# Side-chain swaps in a nanobody against an eL8/eL30-family protein

The nanobody covered a surface of helices, strands and connecting loops on a ribosomal protein eL8/eL30/eS12/Gadd45 domain-containing protein from a Latescibacteria bacterium. Hydrophobic side chains lay there among charged ones. All structures and changes in binding described here were computed, and none was measured.

Target sequence: MGKVEEYLGLAAKAGKVAAGRTAVEKALWRGRGYLVLLTRECGRDVQRRFRGLAERFGVPVAPVDGDLGRAIGMPGKVVAVLTDPNLARQVLLNIDKDRLERAIPLATPD

Starting nanobody: QVQLQESGGGLVQAGGSLRLSCAASGRTSGLIAMGWFRQAPGKEREFVATIILKIGLTYYTDSVKGRFTISRDNAKNTVYLQMNSLKPDDTAVYYCAATTPAIIEDFYGLDWNYWGQGTQVTVSS

Modelled complex:
């Protein structure tokens, strides 16, 4: 579980997490969203909806491999958004450092 | 949808500094990240630096860490690349790029949808 769960727990205790479809939508519309988190268990409709909303507001989206609801103390939640930019940075840095470090840029010719 | 315009390139002696700018215009509200790539003559385009616009998270290729800094001015929809301690090996055309897909799972491997025309940086010894 590691650093991601730890930062998610801290964010939840600090009141910096909105969880569930309605709460996440409200946070995004109010300009409070900094990182949207989706679980593996969420369906394609949920993924499509929240990727679309996040793209509309310029908010990055990342998958969570573990139990998101348990990490934030809200069992059953499959979507959340971090409402603090510093905690969002820390969570994203720890989601998959190996993938970030081994990425090879795909350049499209001009 | 999105247009990117680089500026600030030029000729500089080794050890010198340059600051590149990239202004984004058009439908910029959905941009997730902006970054810089470079292409030296006879080489493939390579990643230099990127910033996730909403949260300010930055990434750099190893060869520029400690020398280059990417930053953003949100009010101007502009990103900058401050290049210090320049070396002849930094000589290249520098391209600004941007992406709207928000999946960070393979951040450096994401499709970069928008590209600028490039600005030449030449570092002489």
């Amino acid at each position: 579980m590691g650093k991601v769960e730890e930062y998610l727990g801290l964010a939840a205790k600090a009141g910096k997490v909105a969880a569930g479809r309605t709460a996440v939508e409200k946070a995004l519309w109010r300009g409070r969203g900094y990182l949207v988190l989706l679980t593996r268990e969420c369906g394609r409709d949920v993924q499509r909806r929240f990727r679309g909303l996040a793209e509309r507001f310029g908010v990055p989206v990342a998958p969570v491999d573990g139990d998101l609801g348990r990490a934030i103390g809200m069992p059953g939640k499959v979507v959340a958004v971090l409402t603090d930019p510093n905690l969002a940075r820390q969570v994203l840095l720890n989601i998959d450092k190996d993938r970030l470090e081994r990425a090879i840029p795909l350049a499209t010719p001009d | 949808q999105v247009q990117l315009q680089e500026s600030g390139g030029g000729l500089v002696q080794a050890g010198g500094s340059l600051r590149l700018s990239c202004a984004a215009s058009g439908r910029t509200s959905g941009l997730i990240a902006m970054g810089w790539f470079r292409q030296a003559p006879g080489k493939e385009r390579e990643f230099v630096a990127t910033i996730i616009l909403k949260i300010g998270l930055t990434y750099y290729t190893d060869s520029v860490k400690g020398r280059f800094t990417i930053s953003r001015d949100n009010a101007k929809n502009t990103v900058y690349l401050q290049m210090n301690s320049l070396k002849p090996d930094d000589t290249a055309v520098y391209y600004c790029a941007a992406t709207t897909p928000a999946i960070i799972e393979d951040f450096y491997g994401l499709d970069w949808n928008y590209w600028g025309q490039g600005t030449q940086v030449t570092v002489s010894s």

Residues are numbered sequentially along each chain, without an antibody numbering scheme. Swaps always refer to the binder, and each trial was built on and compared with the baseline, the best design up to that point.

## Trial 1: G30S and K54R

Gly30 in CDR1 grazed target Glu55, Arg56 and Gly58, while Lys54 in CDR2 rested on target Tyr34 and Val59. The pair was a predicted gain for binding and became the baseline.

Ser30 settled against target Glu55. Arg54 kept the lysine's packing and added hydrogen bonds to the backbone of target Gly31 and Gly33. Its guanidinium group probably suited those loop carbonyls, although either swap could have contributed.

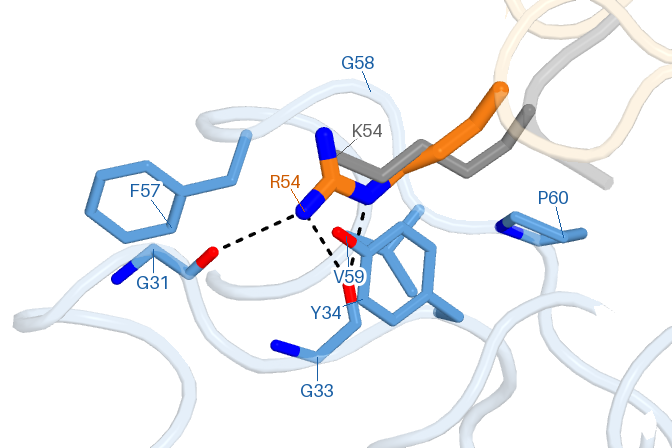
K54R near target Gly31, Gly33, Tyr34 and Val59, with the old side chain gray, the new one orange and target residues blue. These views use one predicted model apiece and draw its polar contacts as dashes; a bond that most other predictions lack is treated as absent in the text.

## Trial 2: I55V and Y108D

Ile55 in CDR2 lay against target Tyr34, Ala88, Arg89 and Leu92, and Tyr108 in CDR3 packed against and hydrogen-bonded to target Arg99. The swaps seemed neutral for predicted binding, so the baseline stood.

Val55 retained only the Tyr34 packing and a backbone hydrogen bond to Arg89, while Asp108 scarcely reached the target. The binder shifted and brought its Ile103 onto target Arg51, perhaps offsetting the losses.

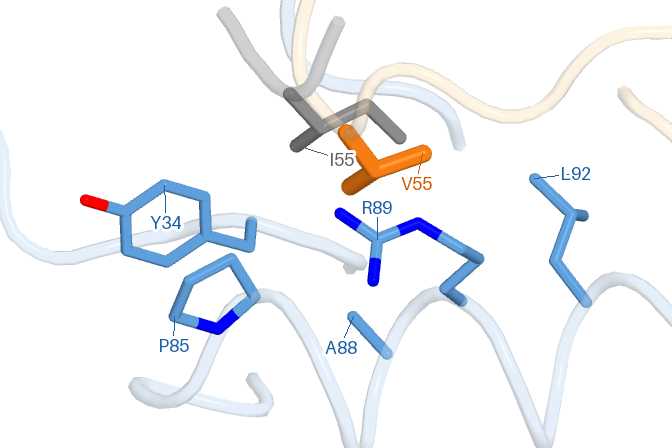
I55V beside target Tyr34, Ala88, Arg89 and Leu92.

## Trial 3: I52L and I103K

Ile52 in CDR2 sat on target Pro60, and Ile103 in CDR3 had no lasting contact. The variant was predicted to bind less tightly than the baseline and was set aside.

The binder moved, and both Leu52 and its Ile32 left Pro60. Lys103 only brushed the like-charged target Arg51. Uncovering the hydrophobic proline ring was a plausible cost.

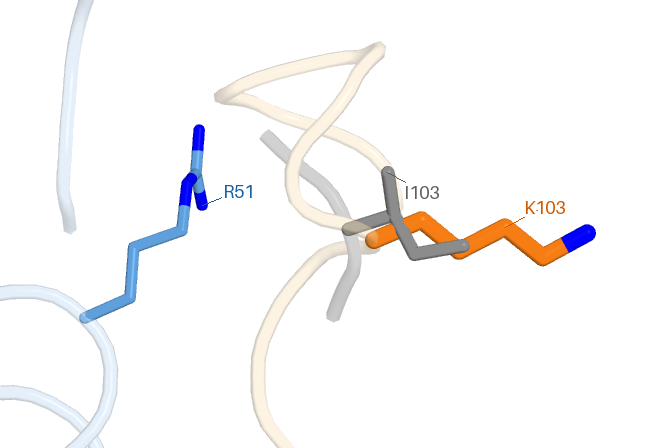
I103K near target Arg51.

## Trial 4: I52L and R54P

Ile52 covered target Pro60, while Arg54 bonded to the target's Gly31–Gly33 loop. With these swaps, the binder appeared in the model to bind far less tightly.

No reliable complex emerged. Proline could supply none of arginine's hydrogen bonds and may have distorted CDR2, compounding any cost of Leu52.

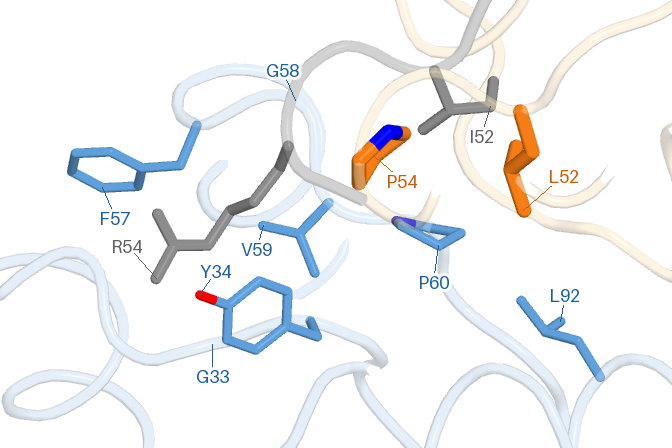
R54P and I52L around target Gly33, Tyr34, Pro60 and Leu92.

## Trial 5: R54D and Y59Q

Arg54 lay across target Tyr34 and Val59 to reach the loop, whereas Tyr59 in CDR2 just touched target Leu92. This pair amounted to a large predicted loss and was discarded.

The binder's placement was uncertain. A short, negative aspartate would be a poor partner for backbone carbonyls, though Y59Q may have shared the cost.

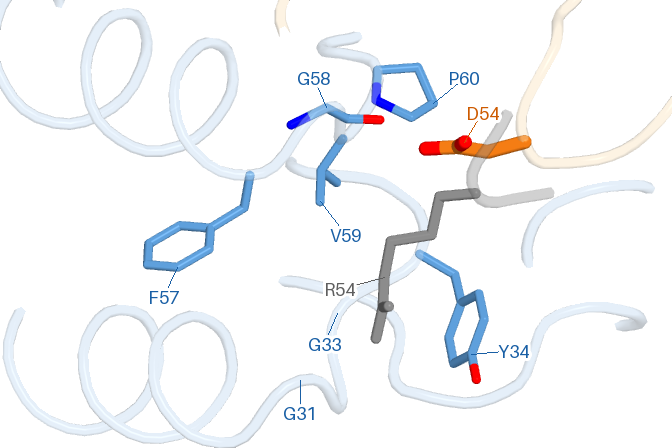
R54D near target Gly31, Gly33, Tyr34 and Val59.

## Trial 6: P101K and I104T

In CDR3, Pro101 leaned on target Glu55, and Ile104 on target Arg51 and Val61. The swaps seemed to help predicted binding and were carried forward.

Both new residues made only glancing contact, Lys101 with Glu55 and Thr104 with the target's Val61–Pro63 strand. However, binder Ala102 now packed against Glu55, and binder Tyr59 against target Leu100. The benefit may have been indirect, through a better-seated CDR3.

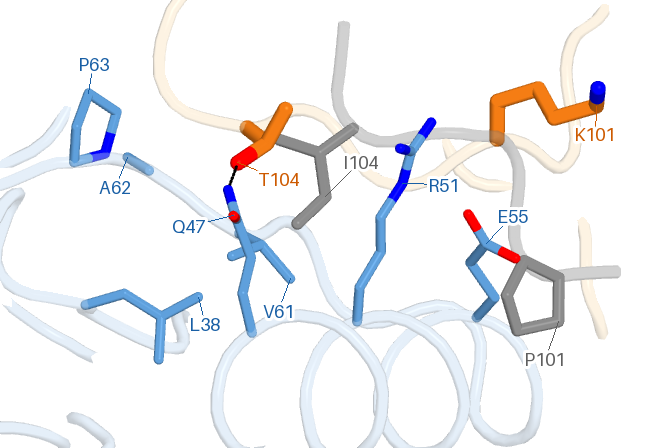
I104T and P101K among target Arg51, Glu55, Val61, Ala62 and Pro63.

## Trial 7: I32H and F107D

Ile32 in CDR1 contacted target Glu55, Gly58 and Pro60, and Phe107 in CDR3 skimmed target Val61. The variant was expected to bind much less tightly, leaving the baseline unchanged.

His32 kept only Pro60, Asp107 found no stable partner, and binder Ala102 lost its backbone hydrogen bond to Glu55. Polar replacements may have fitted this largely nonpolar patch poorly.

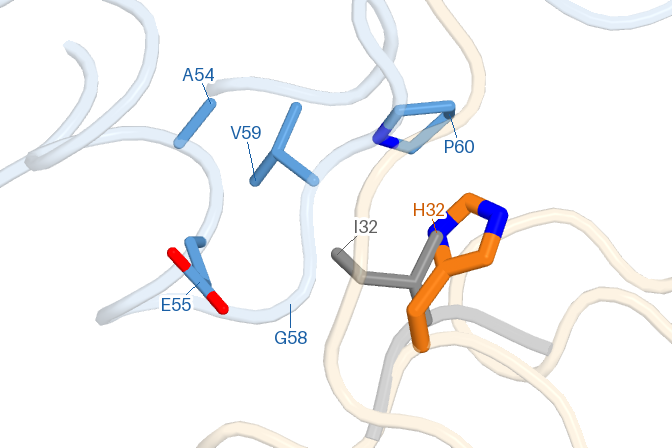
I32H beside target Glu55, Gly58 and Pro60.

## Trial 8: G56E and A102W

Gly56 in CDR2 lightly touched target Arg89. Ala102 nestled among target Arg51, Glu55 and Val61, its backbone bonded to Glu55. With both replaced, modelled binding was weaker, and the pair was dropped.

Glu56 formed no salt bridge with Arg89. Trp102 reached target Pro60, Val61 and Leu100 and bonded to the Val61 backbone, but abandoned Arg51 and Glu55. The indole was probably too large for the alanine's niche.

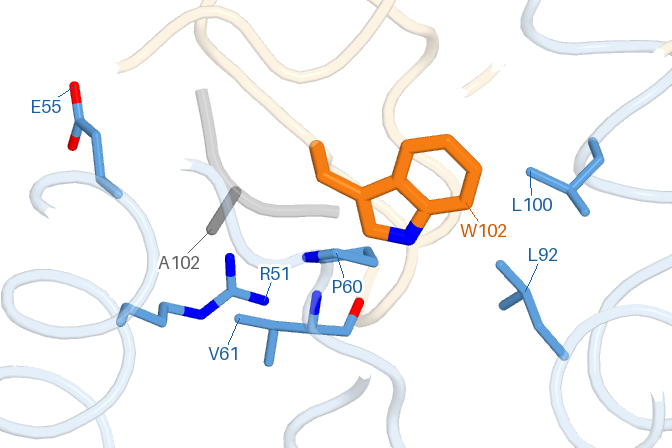
A102W among target Arg51, Glu55, Pro60, Val61 and Leu100.

## Trial 9: T100Y and A102F

Thr100 in CDR3 bordered target Glu55, against which Ala102 packed and hydrogen-bonded. These swaps were a predicted loss for binding and were not kept.

Tyr100 gained packing on Glu55, and binder Phe37 met target Ile104, but Phe102 lost the hydrogen bond and touched the target only loosely. As with tryptophan, bulk at position 102 was the likely problem.

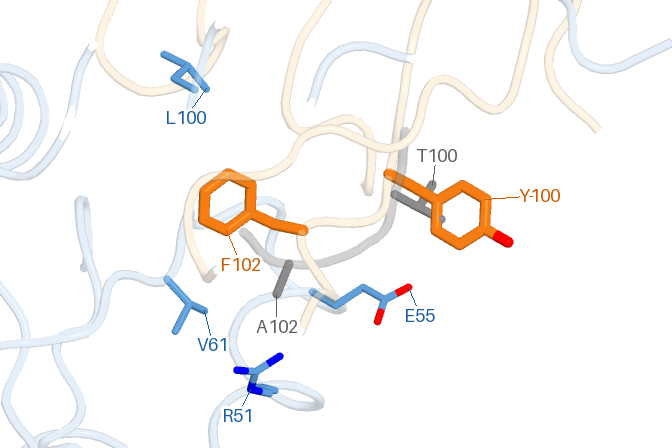
A102F and T100Y near target Arg51, Glu55, Val61 and Leu100.

## Trial 10: I52R and L57F

Ile52 rested on target Pro60, and Leu57 in CDR2 on target Leu92 and Leu93. The swaps seemed to hurt predicted binding severely and were rejected.

No dependable arrangement was found. Arginine would bring charge onto a hydrophobic spot, and phenylalanine might crowd the target helix, but their effects could not be separated.

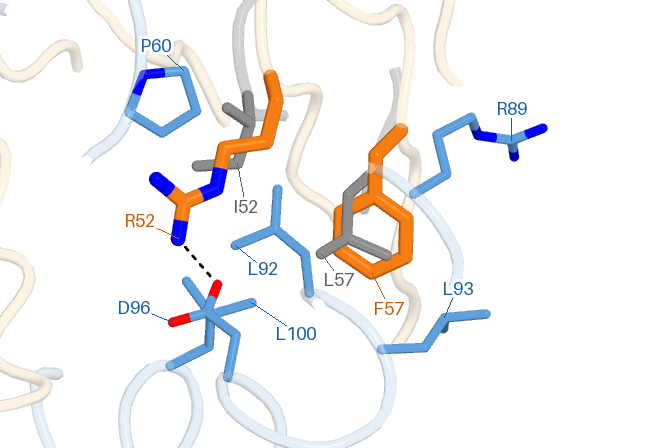
L57F and I52R around target Pro60, Leu92 and Leu93.

## Trial 11: I55Y and D111V

Ile55 fitted between target Tyr34 and the helix bearing Ala88, Arg89 and Leu92, while Asp111 in CDR3 had no regular partner. The variant was predicted to bind far less tightly than the baseline, which remained.

The complex could not be modelled with confidence. A site that had accepted isoleucine and valine may have lacked room for tyrosine.

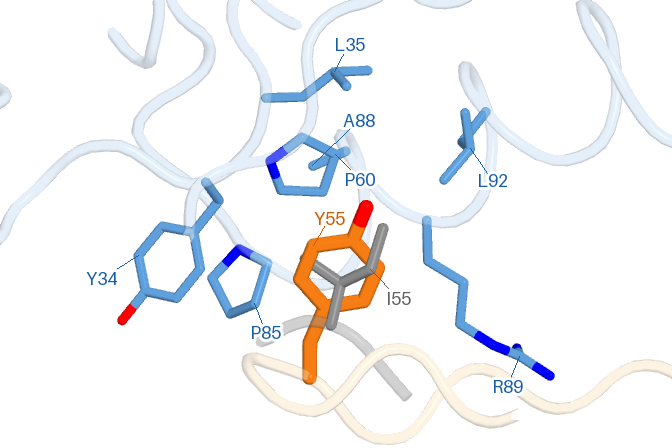
I55Y beside target Tyr34, Ala88, Arg89 and Leu92.

## Trial 12: R54Y and E105M

Arg54 bonded to target Gly31 and Gly33, and Glu105 in CDR3 formed a salt bridge with target Arg40. With these swaps, computed binding was much weaker, and neither was retained.

The binder found no convincing position. Tyrosine could hardly reproduce arginine's bonding, and methionine could not pair with a charge, so both polar anchors were probably lost.

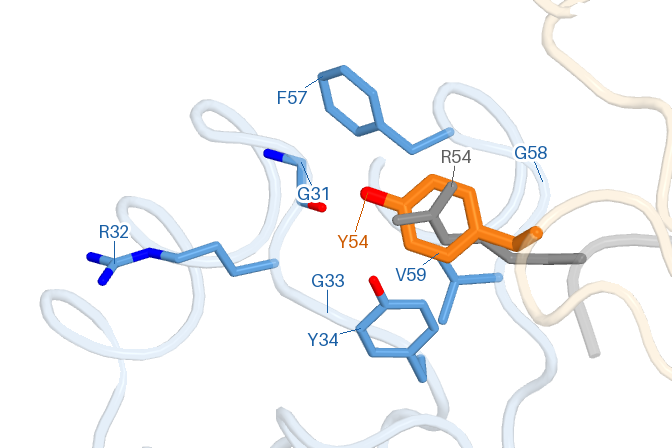
R54Y near target Gly31, Gly33, Tyr34 and Val59.

## Trial 13: T104P and D111A

Thr104 skirted the target's Val61–Pro63 strand, and Asp111 was free of steady contacts. The pair made little predicted difference, and the baseline stayed.

The binder shifted, with neither new residue engaging the target. Tolerance of Ala111 suggested, without proving, that I55Y had been the greater burden in trial 11.

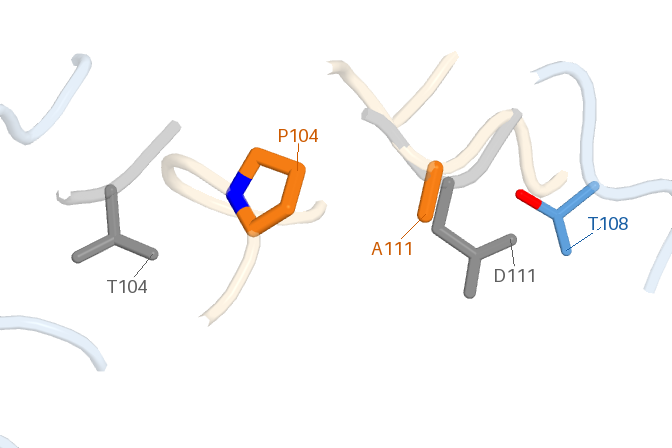
T104P and D111A with target Thr108, the old binder laid onto the new pose.

## Trial 14: I32V and L57V

Ile32 touched target Glu55, Gly58 and Pro60, and Leu57 lay on target Leu92 and Leu93. The swaps seemed to improve predicted binding and gave the new baseline.

Val32 kept Gly58 and Pro60, while Val57 packed against target Arg89 and Leu92. As the binder shifted, its Tyr59 left target Leu100 to hydrogen-bond with target Asp96, and its Ala102 reached Pro60. Shorter hydrophobic side chains may have allowed a closer fit, though neither was tested alone.

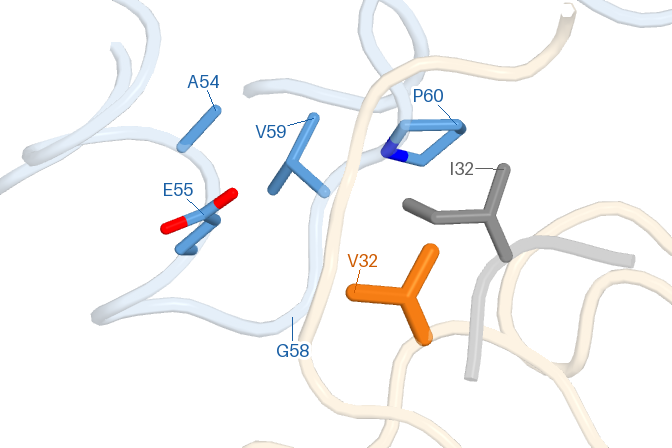
I32V beside target Glu55, Gly58 and Pro60.

## Trial 15: G56R and Y108Q

The backbone of Gly56 now hydrogen-bonded to target Arg89, and Tyr108 grazed target Leu100. The variant was expected to bind far less tightly and was set aside.

Arg56 lost that bond, and Gln108 made no lasting contact. The binder moved, parting its Ala102 from target Pro60 and the Val61 backbone, and its Ile103 from target Arg51. Since position 108 had earlier tolerated aspartate, losing glycine's flexibility and placing a positive charge beside Arg89 seemed the likelier cause.

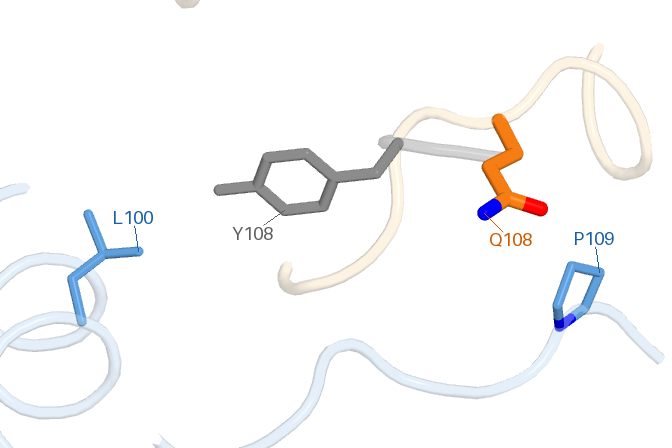
Y108Q near target Leu100 and Pro109.

## Trial 16: S29F and D106L

Ser29 in CDR1 lay at the edge of target Phe57 and Gly58, and Asp106 in CDR3 held no steady contact. With these swaps, modelled binding weakened greatly, and the baseline stood.

Phe29 touched the target only lightly, and Leu106 remained unengaged. The binder shifted, gaining packing on target Leu92 and Leu100 but loosening CDR3 from target Arg51, Pro60 and Val61. The local contacts did not explain this movement.

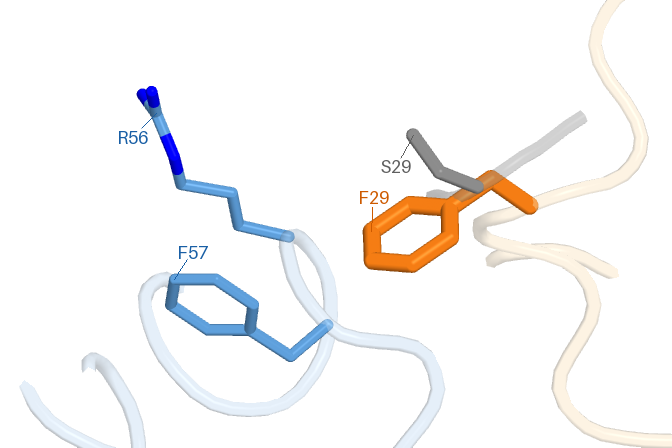
S29F beside target Arg56 and Phe57.

## Trial 17: S29F and I103S

Ser29 again bordered target Phe57 and Gly58, while Ile103 packed against target Arg51 and Val61. This pair was roughly neutral for predicted binding and was not adopted.

Phe29 stayed peripheral, and binder Ala102 left target Pro60. Ser103 traded packing for a hydrogen bond to Arg51, apparently an even exchange. The result pointed tentatively to D106L as the main liability in trial 16.

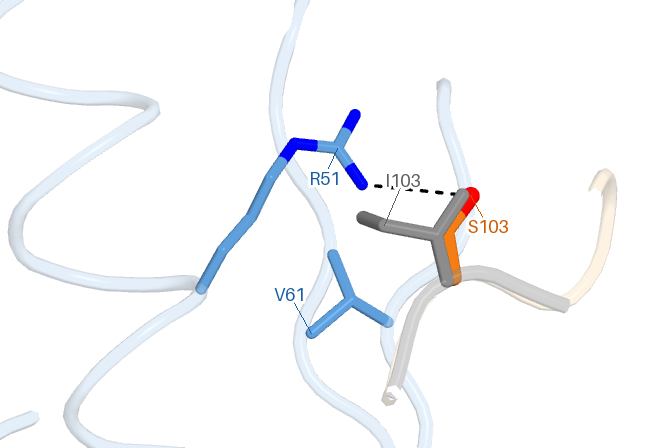
I103S near target Arg51 and Val61.

## Trial 18: Y108E and G109E

Tyr108 brushed target Leu100, and neighboring Gly109 had no stable partner. The swaps seemed to hurt predicted binding greatly and were discarded.

Neither glutamate engaged the target. The binder shifted, breaking hydrogen bonds from its Tyr59 to target Asp96 and from its Ala102 to target Val61. Replacing glycine, or adding charge to an already acidic loop, may have reshaped CDR3.

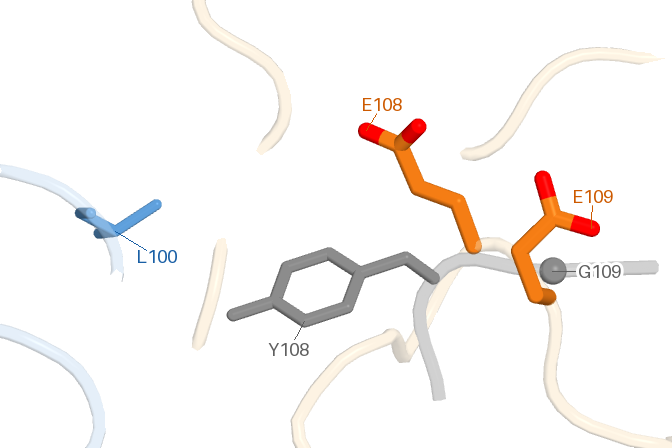
Y108E and G109E near target Leu100.

## The final design

The best design came from trial 14 and carried G30S, I32V, K54R, L57V, P101K and I104T. It was predicted to bind far better than the starting nanobody, with a confidently modelled interface.

Final sequence: QVQLQESGGGLVQAGGSLRLSCAASGRTSSLVAMGWFRQAPGKEREFVATIILRIGVTYYTDSVKGRFTISRDNAKNTVYLQMNSLKPDDTAVYYCAATTKAITEDFYGLDWNYWGQGTQVTVSS

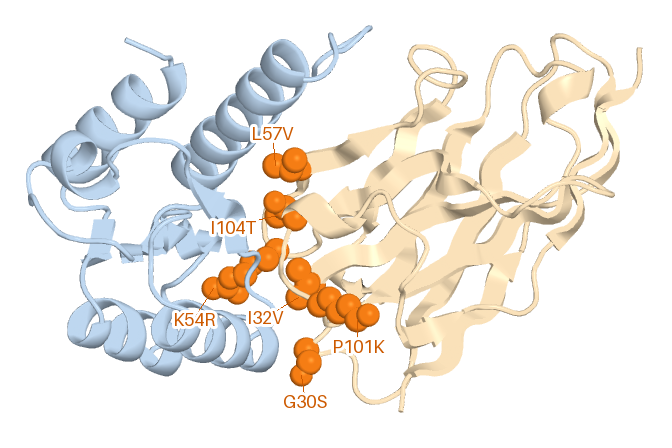
The final complex, with the target pale blue, the binder pale orange and side chains that differ from the start as orange spheres.

## What the target wants from a binder

The predictions favored compact hydrophobic side chains over the target's nonpolar patches: binder Val32 and Ile52 on Pro60, Ile55 between Tyr34 and the nearby helix, and Val57 against Arg89 and Leu92. Polar anchors surrounded them, with binder Arg54 bonding to the Gly31–Gly33 backbone, Gly56 to Arg89, Tyr59 to Asp96 and Glu105 to Arg40.

In CDR3, the models favored a small residue at position 102. Binder Ala102 and Thr104 both made backbone hydrogen bonds with target Val61, while position 103 could meet target Arg51 through either packing or a hydrogen bond.

Because swaps came in pairs, the cautions remain inferences. The predictions argued against aromatic bulk at binder positions 55 and 102, histidine at 32, replacing Ile52 or Arg54, and charged residues in place of Gly56. They also favored keeping Asp106 and Gly109, which may shape CDR3 without steadily touching the target.